Interviewer: A tryptophan on one of the target's helices meets side chains from both helices of this 63-residue minibinder. The target is a DUF4123 domain-containing protein from Enterobacterales: METAPVQYAIVDGAVEEGLLDFLNEVNPPHCCLYAEPIQPDLVALAPYLVEVVPEVEAWLRDKASPWGIYLTTYSTMNVLRQHLRRYLQVLIPDETKPVLLRFYDPRNIWDFLSVLSEWEQHIFLYNIQSIAIFY

The starting binder is: MSEYILDVATGRVTEDGEPYPFEVRHGRPPSLAAGKAHLERMFAWLDPEDLQFLDDILEEIMR

The predicted pose of the binder on its target:
Amino acid sequence: METAPVQYAIVDGAVEEGLLDFLNEVNPPHCCLYAEPIQPDLVALAPYLVEVVPEVEAWLRDKASPWGIYLTTYSTMNVLRQHLRRYLQVLIPDETKPVLLRFYDPRNIWDFLSVLSEWEQHIFLYNIQSIAIFY
Amino acid sequence: MSEYILDVATGRVTEDGEPYPFEVRHGRPPSLAAGKAHLERMFAWLDPEDLQFLDDILEEIMR
Repeated sequence: METAPVQYAIVDGAVEEGLLDFLNEVNPPHCCLYAEPIQPDLVALAPYLVEVVPEVEAWLRDKASPWGIYLTTYSTMNVLRQHLRRYLQVLIPDETKPVLLRFYDPRNIWDFLSVLSEWEQHIFLYNIQSIAIFY
Repeated sequence: MSEYILDVATGRVTEDGEPYPFEVRHGRPPSLAAGKAHLERMFAWLDPEDLQFLDDILEEIMR
């Protein structure tokens, strides 16, 4: 009997104002992608990795905002979190400072992937089985 | 509003179940050494342990 990969959502707190209230009230498995300790004024604006349990699916189903993206993985949430956090800041060849990559912005995900080489795409998508977005 | 799904195993994307003209390919750098040098530049801000994890992924895809 095969097991299915687990579905997660990256929800952008800067886009979805009700995120922290939802997380506190429903308390699905979740974690912040920013490093702890998180500056207090950034807590509500951060991207959160949230396991898509039925309550989360229902909450996200009909949102019209570009709140984020879905991912599936056979890995644990912690392994996925660590992988995703590595991509929040990268050094681009013509820059001297790291840039903040908002890869979880559904309006940008395909453009983000397009600027990566085929093998950089392979590494980014390592341990990810699917990405789904609505917009 | 449309649903877009990337299936990583095939590299293909669908829009509402129909083929979408975008794909991801599973490529390899010219050599392991070249790939590691590039990762060190791209991820210069990572702690050594985090960079090593990416090097390990690269080694796996090069096998």

How do they fit together?

Designer: That tryptophan is Trp119. Nearby, the binder's first strand pairs with a target strand and covers target Trp110. All structures and binding effects here are computed predictions, not measurements.

Interviewer: Binder Met42 contacts target Val90 and Leu91, and binder Leu54 contacts target Arg86. What does M42F+L54G do to binding?

Designer: Predicted binding weakens. Phe42 reaches target Arg86, Tyr87 and Leu101, but the backbone bond to Leu91 disappears, and Gly54 only grazes Arg86. The new packing apparently cannot cover the losses.

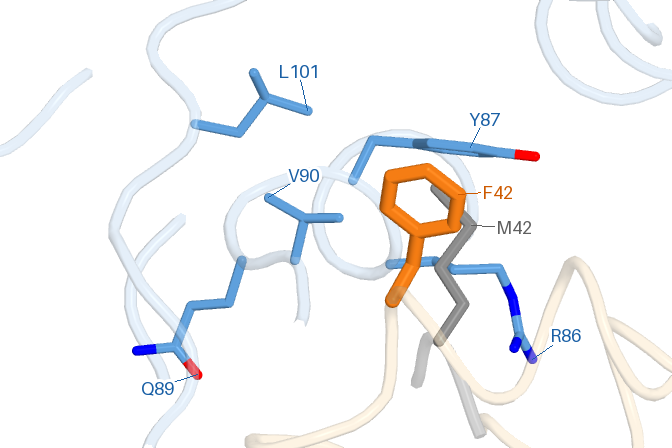
M42F near target Arg86, Tyr87 and Val90, with the superimposed old side chain gray, the new one orange and target residues blue. Dashes in these pictures mark polar contacts in a single prediction; the text follows the consensus of the predictions, so the two can differ.

Interviewer: Leu6, on the first strand, lies against target Trp110, Leu125 and Ile131, and Leu58 against target Trp119 and Ile123. Does L6F+L58Q lose or gain affinity relative to the start?

Designer: It loses heavily in the prediction, with no reliable placement. A ring may crowd the first patch, or polar glutamine may suit the second poorly.

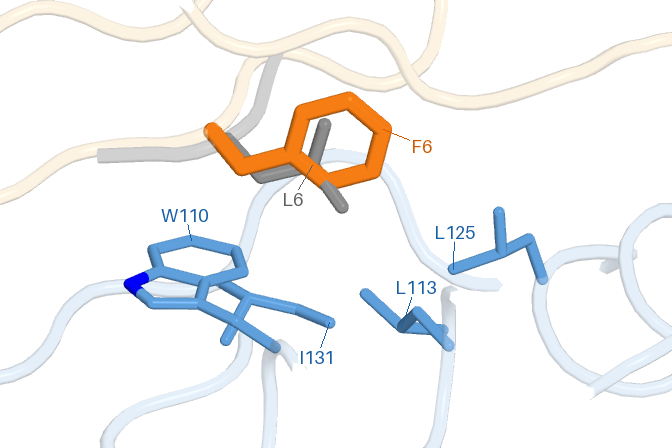
L6F beside target Trp110, Leu125 and Ile131.

Interviewer: Gly35, in the first helix, grazes target Trp119, and Asp50 forms a salt bridge with target Arg86. Tell me whether G35N+D50N gains or loses affinity.

Designer: Predicted affinity falls sharply, and the pose is uncertain. Asn35 may lack room, while neutral Asn50 cannot form a salt bridge.

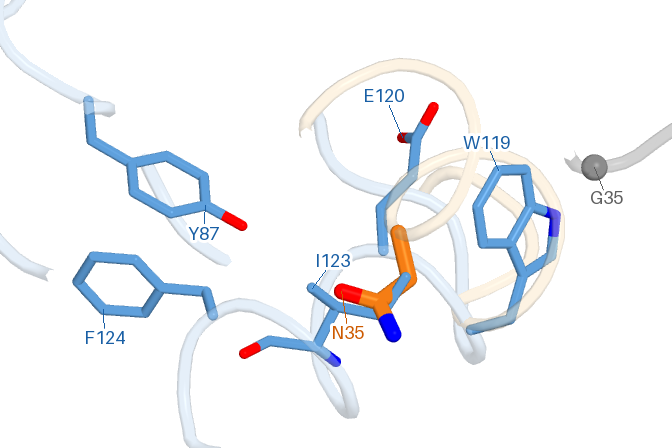
G35N overlaid on the earlier pose near target Trp119 and Glu120.

Interviewer: Met1 rests on target Phe134 and Tyr135. Rank M1F+L6K, which also replaces the leucine by target Trp110, against the start.

Designer: The start is predicted to bind far more strongly. No dependable pose emerges, possibly because lysine brings charge into a hydrophobic patch.

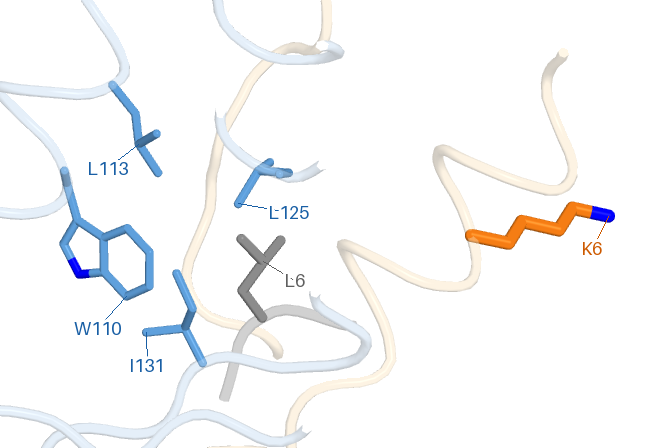
L6K overlaid on the earlier pose near target Trp110 and Leu125.

Interviewer: Loop residue Pro29 touches target Trp119, and Arg41 brushes target Leu91. What follows from P29K+R41F?

Designer: Modelled binding becomes much weaker. Phe41 gains contact with target Leu91 through Pro93, and Lys29 still reaches Trp119, but binder His38 and Leu39 lose that tryptophan. Removing proline may loosen the loop.

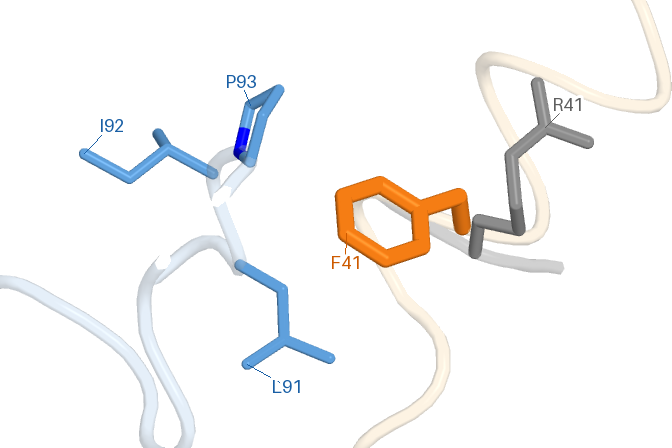
R41F beside target Leu91, Ile92 and Pro93.

Interviewer: Glu3 touches target Phe134, while His38 lies on target Trp119 and hydrogen-bonds to Glu120. Does E3A+H38L lose or gain against the start?

Designer: It loses predicted affinity. The contacts with Phe134 and Trp119 remain, but leucine cannot hydrogen-bond to Glu120, a plausible cost.

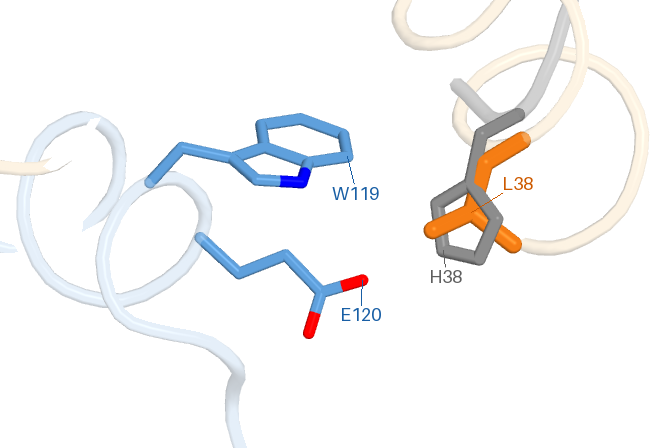
H38L beside target Trp119 and Glu120.

Interviewer: Tyr4 covers target Trp110, Ile133 and Tyr135, and Leu46 touches target Arg86. Is affinity gained or lost with Y4D+L46I?

Designer: Much is lost in the prediction, and the placement is unreliable. Aspartate is a poor strand former and probably a poor substitute for the ring.

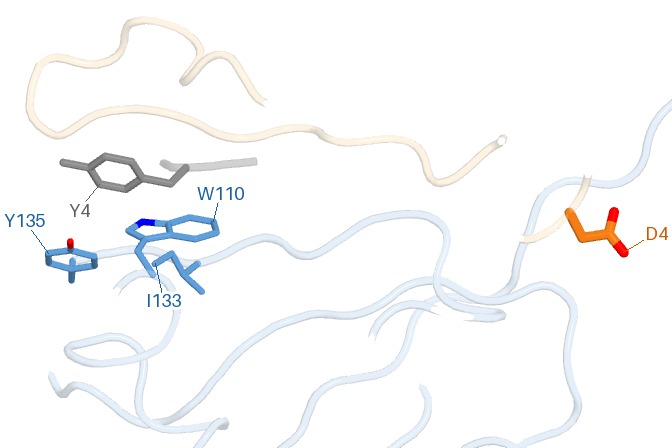
Y4D overlaid on the earlier pose near target Trp110, Ile133 and Tyr135.

Interviewer: His38 bonds to target Glu120, and Phe53, in the second helix, leans on target Arg86. Which binds more strongly, H38R+F53E or the start?

Designer: The variant is predicted to be stronger and becomes the best design so far. Arg38 forms a salt bridge with Glu120 and touches target Trp119 and Pro93. Glu53 puts negative charge against Arg86, though without a salt bridge. Either charge match could help.

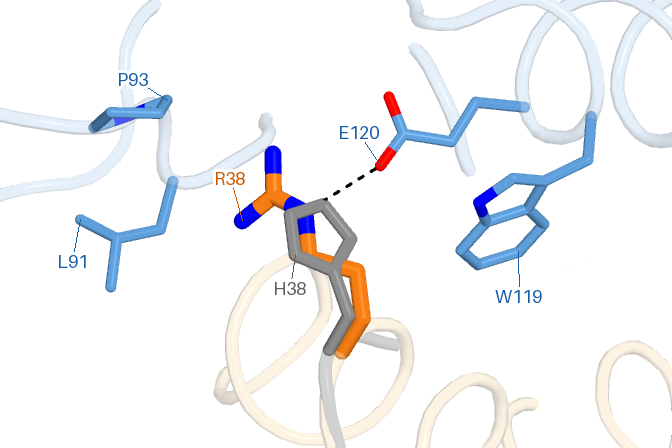
H38R beside target Pro93, Trp119 and Glu120.

Interviewer: Lys36 has no lasting target contact, and loop residue Phe43 touches target Arg86, Tyr87 and Val90. What does adding K36R+F43H do?

Designer: Predicted binding strengthens, so both mutations carry forward. His43 stays against Tyr87 and hydrogen-bonds to the backbone of Arg86, which phenylalanine's ring cannot do. That is the likelier explanation, though Arg36, still without steady contact, could act indirectly.

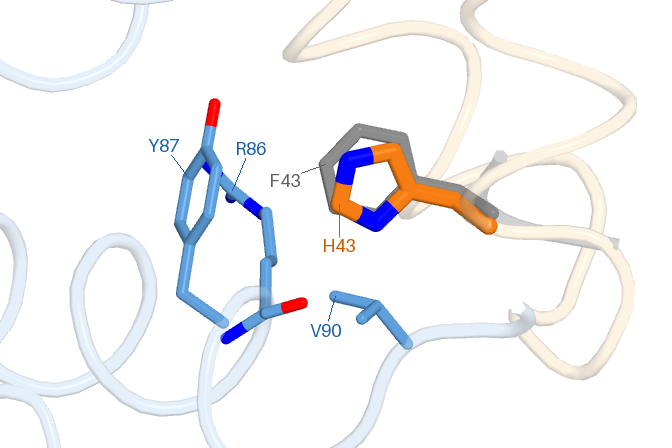
F43H beside target Arg86, Tyr87 and Val90.

Interviewer: Ile5 skims target Ile131 and Ala132, and Ala44 skims target Leu91. Does I5V+A44Y lose or gain against the best design so far?

Designer: It loses predicted affinity. Tyr44 settles on target Leu91 and Pro98, but binder Arg38 stops packing against target Glu120, perhaps offsetting that addition.

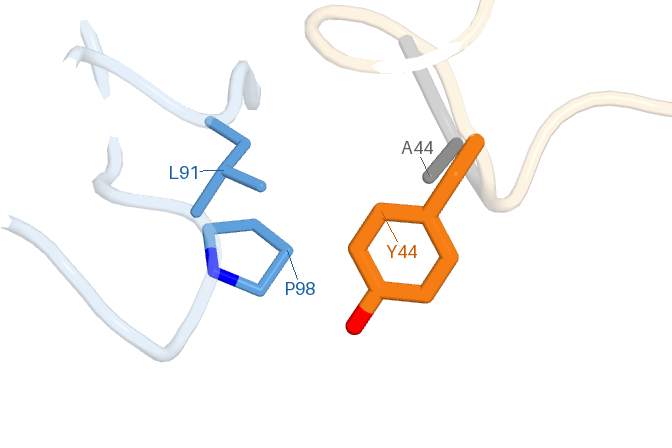
A44Y beside target Leu91 and Pro98.

Interviewer: Tyr4 and loop residue Phe22 both lie on target Trp110. Tell me whether Y4E+F22G gains or loses affinity.

Designer: The predicted loss is large. Glu4 keeps the strand pairing and hydrogen-bonds to Trp110, but Gly22 makes no steady contact, and binder Val13 loses Trp110 too. One hydrogen bond seemingly cannot replace two rings.

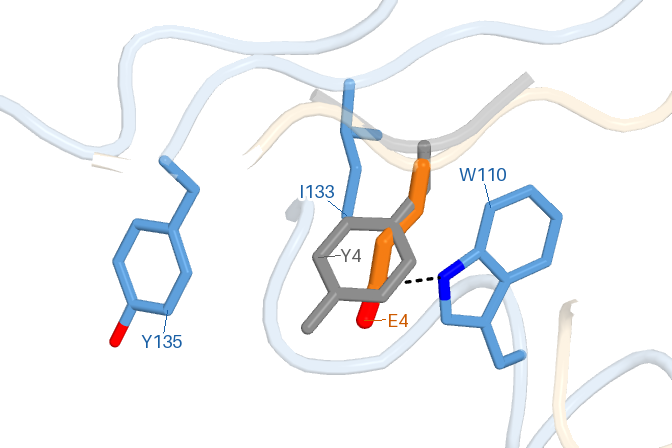
Y4E beside target Trp110, Ile133 and Tyr135.

Interviewer: Leu6 sits by target Trp110 and Leu125, and Asp50 pairs with target Arg86. Rank L6W+D50Q against the best design so far.

Designer: The variant is far weaker in the prediction, with no trustworthy pose. Tryptophan may be too bulky, and glutamine removes the charge.

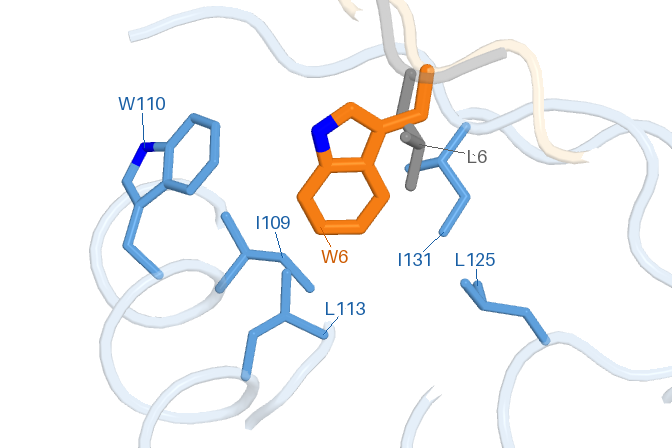
L6W beside target Trp110, Leu113 and Leu125.

Interviewer: Val24 touches target Gln121 and Leu125, and Leu54 touches target Arg86. How does V24M+L54F affect binding?

Designer: Computed binding weakens greatly. Met24 trades Gln121 for target His122, and Phe54 adds target Tyr87 and Ile123, but binder Asp50 loses its salt bridge. The larger side chains may displace their neighbours.

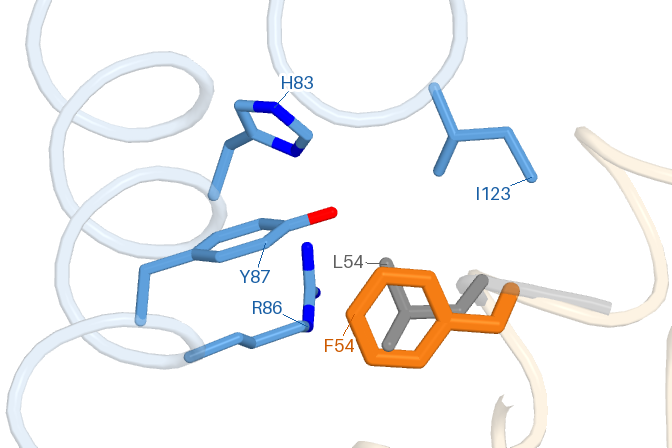
L54F beside target Arg86, Tyr87 and Ile123.

Interviewer: One turn beyond Leu54 and its Arg86 contact, Ile57 rests on target Ile123 and Tyr126. Does L54G+I57V lose or gain against the best design so far?

Designer: Predicted affinity drops steeply. The binder shifts, Gly54 has no stable contact, and Val57 merely brushes target Leu42. Trimming both side chains probably unseats the second helix.

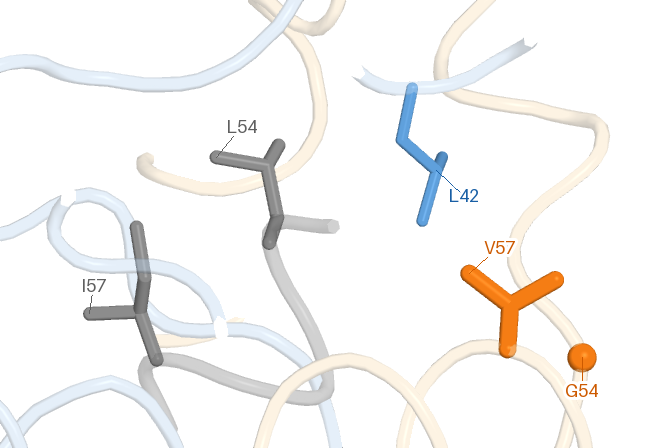
I57V and L54G near target Leu42, with the old binder superimposed on the new pose.

Interviewer: Ile5 grazes target Ala132, and Pro29 touches target Trp119. Is affinity gained or lost with I5M+P29I?

Designer: A great deal is lost in the model. Both new residues contact those partners, yet binder Gly27 loses its hydrogen bond to target His122. Again, proline may be shaping the loop.

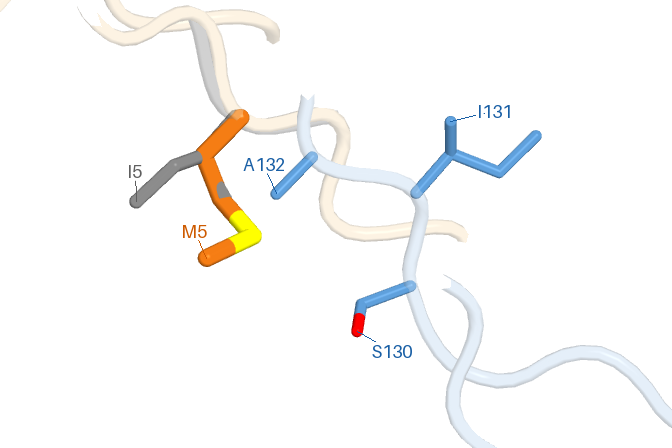
I5M beside target Ser130, Ile131 and Ala132.

Interviewer: Gly27 bonds through its backbone to target His122, and Leu54 lies against target Arg86. Which is stronger, G27N+L54K or the best design so far?

Designer: The existing design, by a wide predicted margin. The variant has no convincing pose. Lysine may repel Arg86, or the loop may need glycine's flexibility.

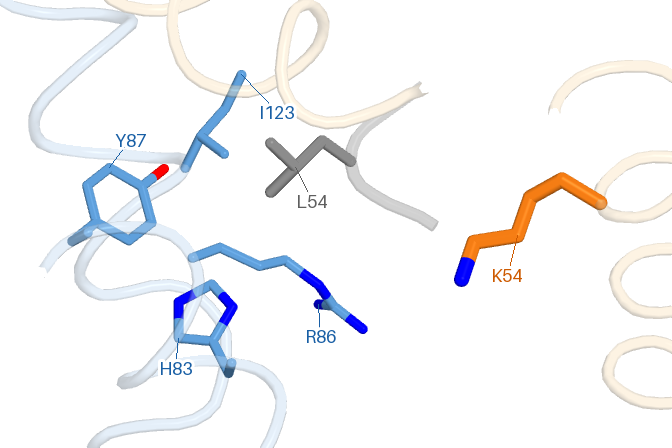
L54K overlaid on the earlier pose near target Arg86 and Tyr87.

Interviewer: Val24 contacts target Gln121 and Leu125, and Asp50 bridges to target Arg86. What does V24I+D50E do?

Designer: Predicted binding becomes much weaker. Ile24 keeps both contacts, but Glu50 moves its salt bridge to target Arg85, and binder Trp45 loses target Gln89 and Val90. The acid's length may matter as well as its charge.

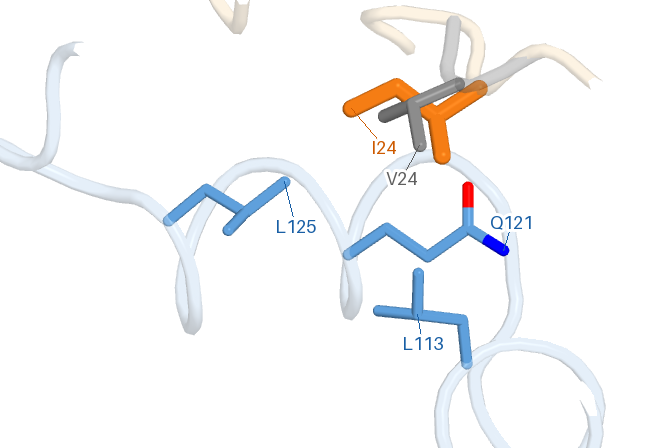
V24I beside target Leu113, Gln121 and Leu125.

Interviewer: Which design is best overall?

Designer: K36R+H38R+F43H+F53E, predicted to bind far better than the start, with a confidently modelled interface: MSEYILDVATGRVTEDGEPYPFEVRHGRPPSLAAGRARLERMHAWLDPEDLQELDDILEEIMR

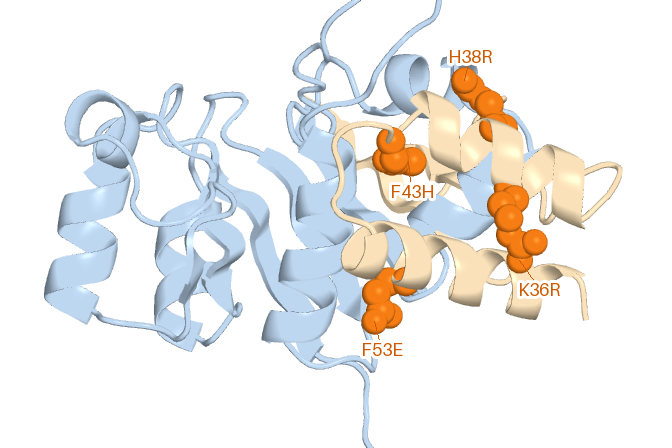
The final complex, with the target pale blue, the binder pale orange and the changed side chains as orange spheres.

Interviewer: What does this target want from a binder?

Designer: The mutations come in pairs, so individual preferences are inferences. The predictions favor a paired first strand, with binder Tyr4, Leu6 and Phe22 covering target Trp110. They favor keeping binder Gly27 and Pro29 in the loop by target His122 and Trp119, and aliphatic side chains at binder positions 54, 57 and 58.

Around that packing, they favor polar complements: binder Arg38 for target Glu120, and binder Asp50, Glu53 and His43 around target Arg86. They argue against bulk or charge at position 6, replacing Leu54, neutralizing or lengthening Asp50, and adding aromatic contacts at the expense of existing ones.